The target is UPF0235 protein IRI77_36870, from Bryobacterales.

Target sequence: MDLDALRNSLKTDGRLALQIRVIPKSPKTQWAGELGDGSLKVKLAAVPEKGKANEELIRFLAGEFGVRRQQVEIVAGATNPHKQVRIIA

Starting minibinder sequence: MSLAELIRIGYDMAYKYLKEKGYLPLWAMFDITDEFKKNGLFDSEEAADEFSFKFFPIIKELREELNQ

All structures and binding outcomes here are predictions from a modelled interface, not measurements.

Q: What does Phe30→Glu do in the binder's second helix?

A: It is predicted to impair binding severely relative to the starting design, our first reference (the best design so far). Phe30 rests against the target's Ala17, Val75, Gln84, Val85 and Arg86, whereas the variant cannot be placed reliably. A charge probably sits poorly on this partly nonpolar strand surface.

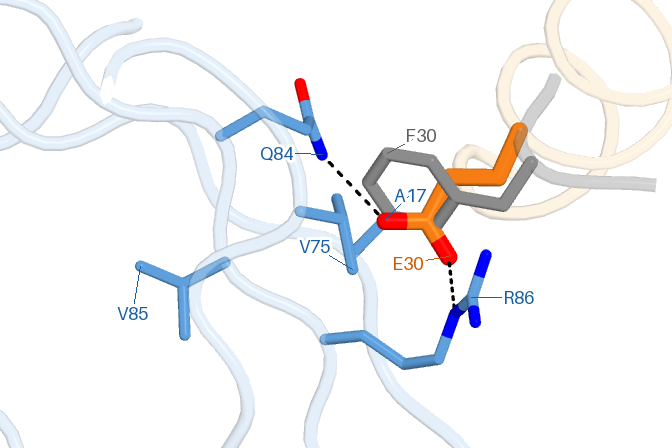
Phe30→Glu, with the old side chain in gray, the new in orange, and target Ala17, Val75, Gln84, Val85 and Arg86 in blue. Each close-up shows one of several predicted models, with close polar atoms joined by dashes; some don't hold up in repeat predictions, and the text doesn't count them.

Q: How does the neighbouring replacement Met29→Phe fare?

A: By the model, this variant is far less likely to bind. Met29 only grazes the target's Gln84, yet with phenylalanine no dependable complex emerges. So slight a contact does not explain the loss.

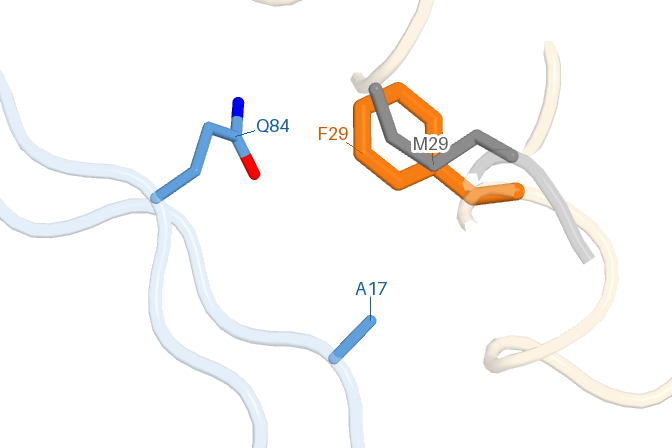
Met29→Phe beside target Ala17 and Gln84.

Q: What follows from Asp34→Trp, further along that helix?

A: Expected affinity falls sharply. Asp34 forms a salt bridge with the target's Arg86, while the variant has no trustworthy bound position. Lost charge and added bulk may both contribute.

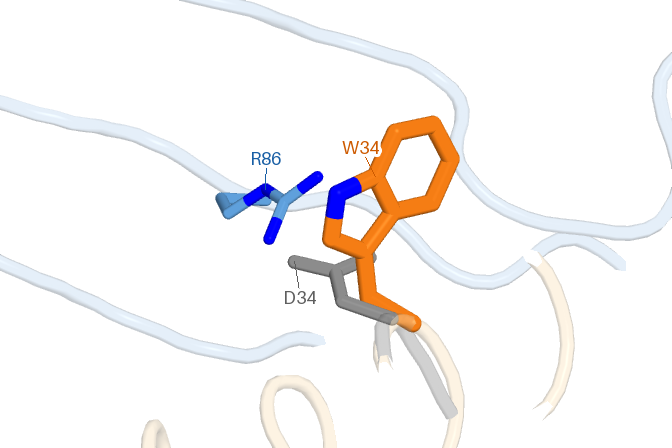
Asp34→Trp near target Arg86, with the variant laid onto the reference's pose.

Q: And Phe53→Leu, in the third helix?

A: Binding is predicted to suffer greatly, so the starting design remains the reference. Phe53 lies against the target's Gln19, Ala76, Gly77, His82, Lys83 and Gln84. With leucine, the model finds no convincing arrangement, suggesting that hydrophobicity alone is insufficient here.

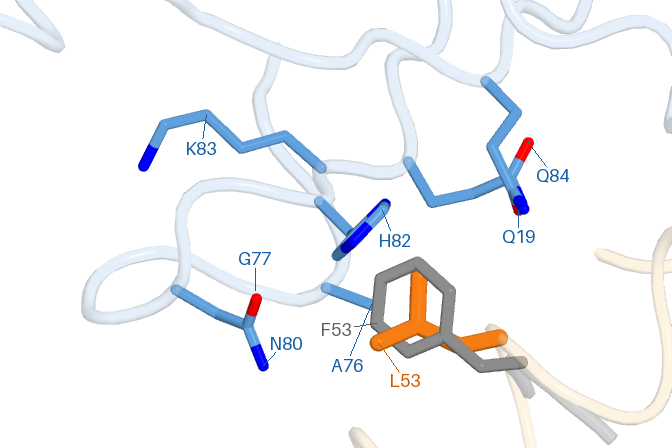
Phe53→Leu among target Gln19, Ala76, Gly77, Asn80, His82, Lys83 and Gln84.

Q: What happens with Phe56→Trp, a turn further on?

A: It is predicted to improve binding greatly, and the variant becomes the reference. Phe56 touches only the target's Gln19, while tryptophan also reaches Ala17, Leu18 and Gln84. The binder's Lys60 gains a hydrogen bond to the backbone of target Asp37 as well. The larger ring system probably helps by covering more of the strands.

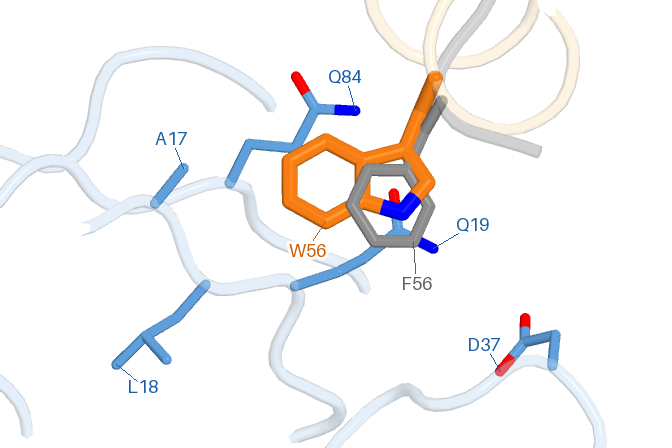
Phe56→Trp with target Ala17, Leu18, Gln19, Asp37 and Gln84.

Q: With Trp56 in place, what does Asp34→Gln do?

A: It is expected to reduce affinity and is not kept. The salt bridge to target Arg86 disappears, and glutamine finds no lasting partner. The binder's Trp27 also stops packing against target Asp13. A neutral amide apparently cannot stand in for the charge pair.

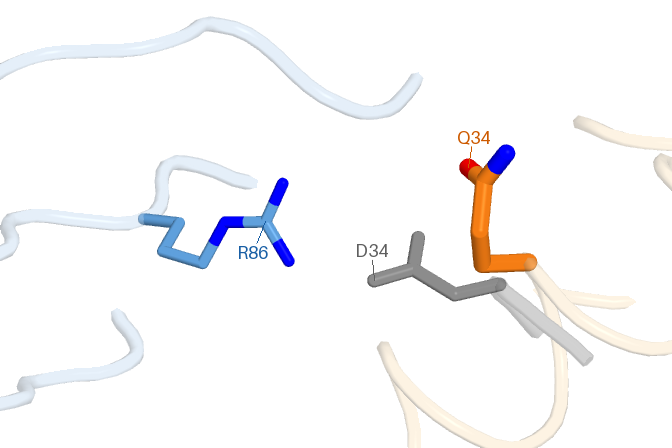
Asp34→Gln beside target Arg86.

Q: How does Phe53→Val compare with the reference?

A: The model makes it far less likely to bind. The ring's broad contact, spanning the target's Gln19, Ala76, Gly77 and His82 through Gln84, gives way to an uncertain placement. Like leucine, valine is branched and lacks the flat face this site may need.

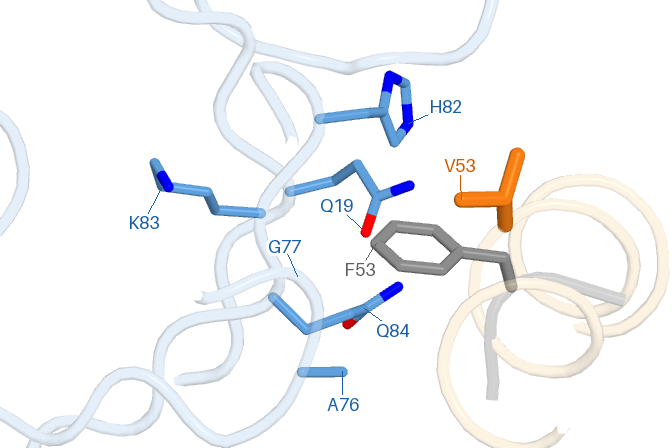
Phe53→Val among target Gln19, Ala76, Gly77, His82, Lys83 and Gln84.

Q: What about Asp34→Glu in the second helix?

A: This replacement is predicted to impair binding, so aspartate stays. Both acids form a salt bridge with target Arg86, leaving the difference unexplained by the contacts. Glutamate's longer, more flexible chain may be costlier to hold in position.

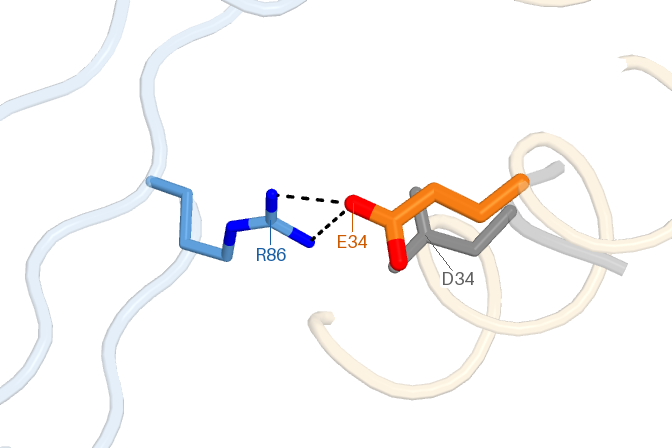
Asp34→Glu beside target Arg86.

Q: Where does Phe30→Gln lead?

A: To a large drop in expected affinity. Glutamine touches target Ala17 and hydrogen bonds to the backbone of Val85, but gives up the ring's wider packing. Binder Trp27 also loses target Leu16, and binder Lys60 loses its bond to target Asp37. Taken with the glutamate result, this suggests that position 30 needs a broad nonpolar surface, and that charge was not the only problem.

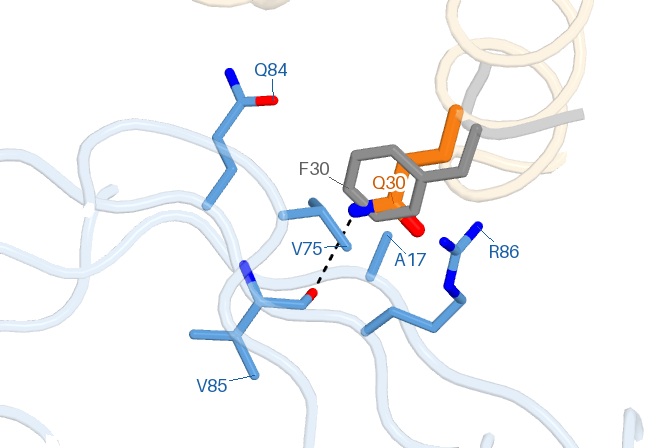
Phe30→Gln with target Ala17, Val75, Gln84, Val85 and Arg86.

Q: What is the effect of Trp56→Gln in the third helix?

A: Predicted binding is much weaker, and tryptophan stays. Glutamine still meets the target's Gln19 and Gln84, hydrogen bonding to the latter, but no longer reaches Ala17 or Leu18. Elsewhere, binder Leu26 gains contact with target Ala17, and binder Lys60 hydrogen bonds to target Gln19. These additions apparently cannot repay the loss of the ring's coverage.

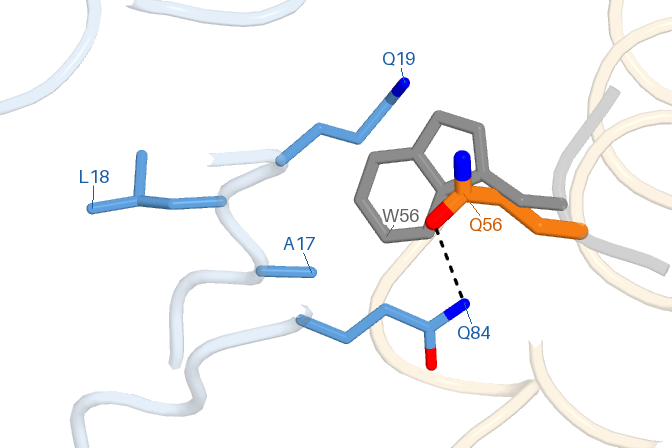
Trp56→Gln with target Ala17, Leu18, Gln19 and Gln84.

Q: How does Tyr23→Arg, in a binder loop, fare?

A: It is expected to enhance affinity, and joins Trp56 in a new reference. Tyrosine has no persistent contact with the target, whereas arginine forms a salt bridge with Asp13, on a target helix. Binder Trp27 also picks up target Ala17. The long, positive side chain plausibly helps by extending the interface to a complementary charge.

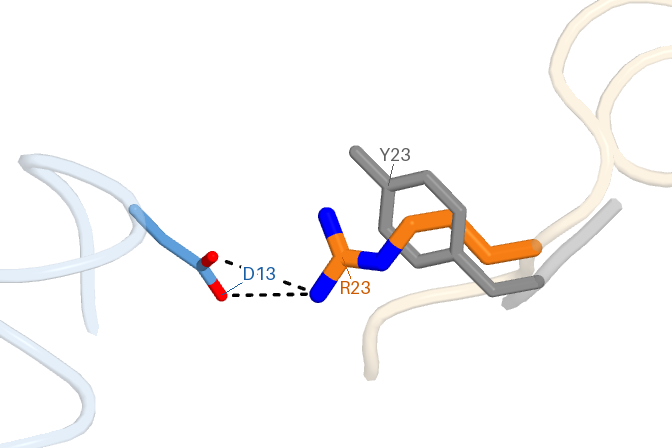
Tyr23→Arg beside target Asp13.

Q: With Arg23 present, what does the reversal Trp56→Phe do?

A: The variant is less likely to bind, by the model, and is set aside. Contact shrinks from the target's Ala17, Leu18, Gln19 and Gln84 to Gln19 alone, and binder Trp27 loses target Ala17. This supports the inference that tryptophan's reach matters beyond simply being aromatic.

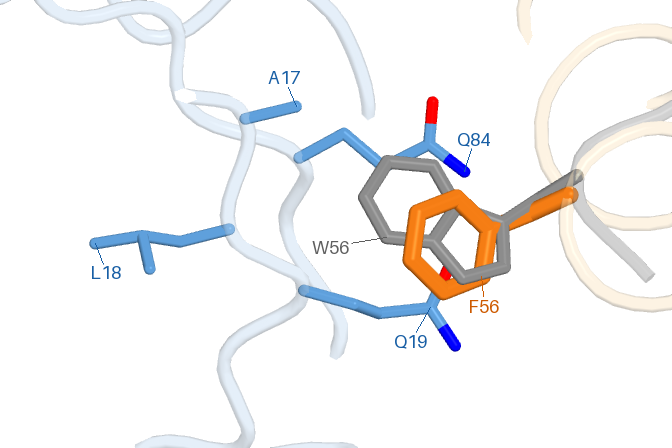
Trp56→Phe with target Ala17, Leu18, Gln19 and Gln84.

Q: What comes of Lys60→Leu in the third helix?

A: Predicted binding is about the same, and the reference stands. Lysine hydrogen bonds to the backbone of target Asp37, a residue that leucine merely brushes. Binder Trp27 also loses target Ala17. Neither contact seems essential.

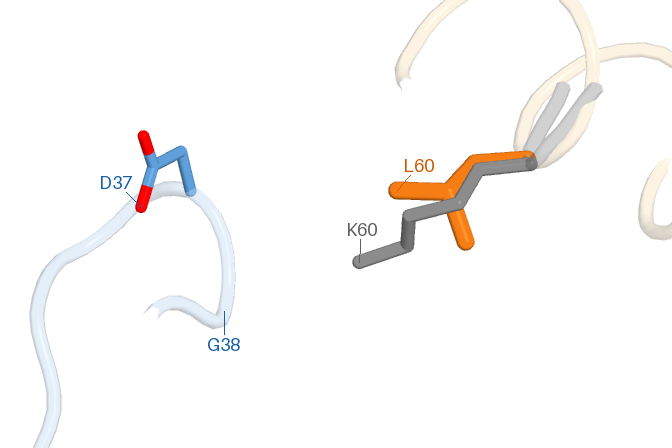
Lys60→Leu near target Asp37 and Gly38.

Q: And Trp27→Ile, in the second helix?

A: Expected affinity hardly moves, so tryptophan is retained. Isoleucine gives up the hydrogen bond and packing with target Asp13, keeps the target's Arg15, Leu16 and Ala17, and adds Arg86. A smaller hydrophobic side chain appears adequate here, perhaps because the new contact offsets the loss.

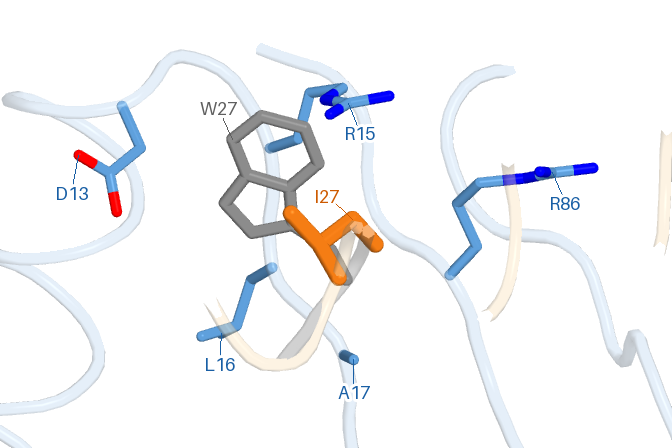
Trp27→Ile with target Asp13, Arg15, Leu16, Ala17 and Arg86.

Q: What does Thr33→Arg do in the same helix?

A: By the model, the variant is about as likely to bind as the reference, and is not adopted. Threonine makes no regular contact, while arginine lies against target Val75 and hydrogen bonds to its backbone. Binder Trp27 meanwhile loses target Ala17. The cost of ordering a flexible side chain may cancel any gain.

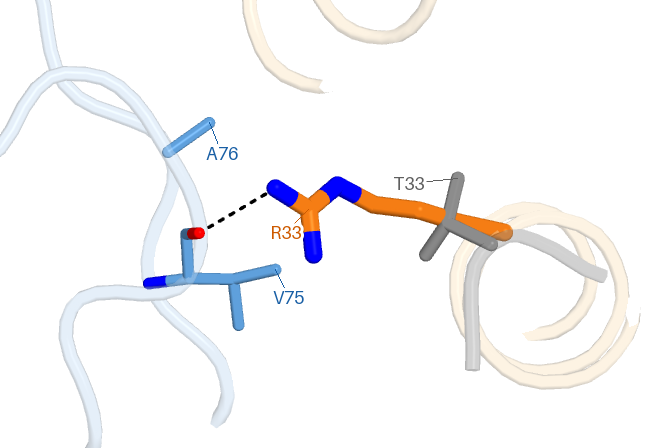
Thr33→Arg near target Val75 and Ala76.

Q: How does Phe53→His fare in the third helix?

A: Predicted affinity is essentially unchanged, and phenylalanine stays. Histidine packs against only Ala76 and Gln84 of the original target patch, but adds a hydrogen bond to the backbone of target His82. Set beside leucine and valine, it suggests that a flat ring matters more here than hydrophobicity.

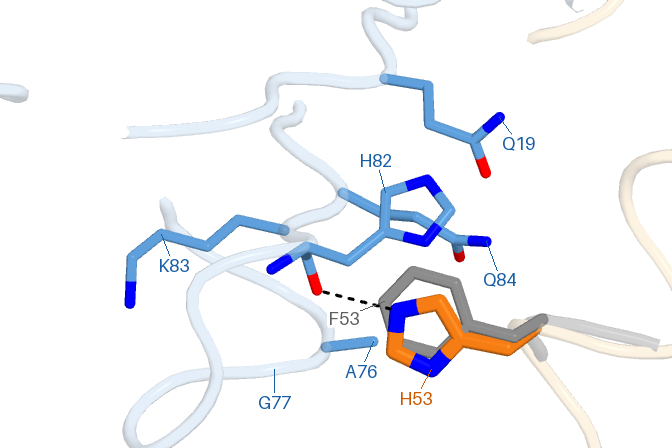
Phe53→His among target Gln19, Ala76, Gly77, His82, Lys83 and Gln84.

The best design overall carries Phe56→Trp and Tyr23→Arg. It is predicted to bind far better than the starting design, and its interface is modelled with confidence.

Final sequence: MSLAELIRIGYDMAYKYLKEKGRLPLWAMFDITDEFKKNGLFDSEEAADEFSFKFWPIIKELREELNQ

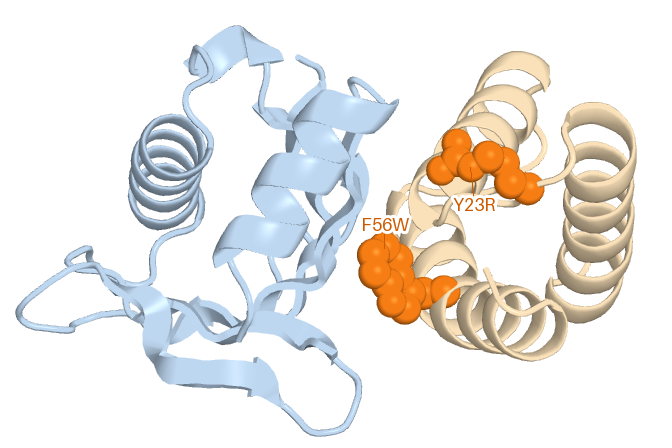
The final complex, with the target in pale blue, the binder in pale orange, and the binder's Arg23 and Trp56 as orange spheres.

Against this target, the predictions favor a binder that lays aromatic rings across the strands. Binder position 30 does best with phenylalanine, against the target's Ala17, Val75 and Gln84 through Arg86. Position 53 takes a flat ring, phenylalanine or histidine, near target Ala76 and Gln84. Position 56 prefers tryptophan, spanning the target's Ala17 through Gln19 and Gln84.

Around these rings, the predictions favor complementary charges: arginine at binder position 23 for target Asp13, and specifically aspartate at 34 for target Arg86. Binder Asp31 also pairs with target Arg15, though no variant tests its importance. Binder positions 27, 33 and 60 each tolerate the one replacement tried.

The modelled results argue against glutamate or glutamine at binder position 30, leucine or valine at 53, smaller side chains at 56, phenylalanine at 29, and lengthening or neutralizing Asp34. At 30 and 56, new hydrogen bonds are not predicted to make up for lost aromatic packing.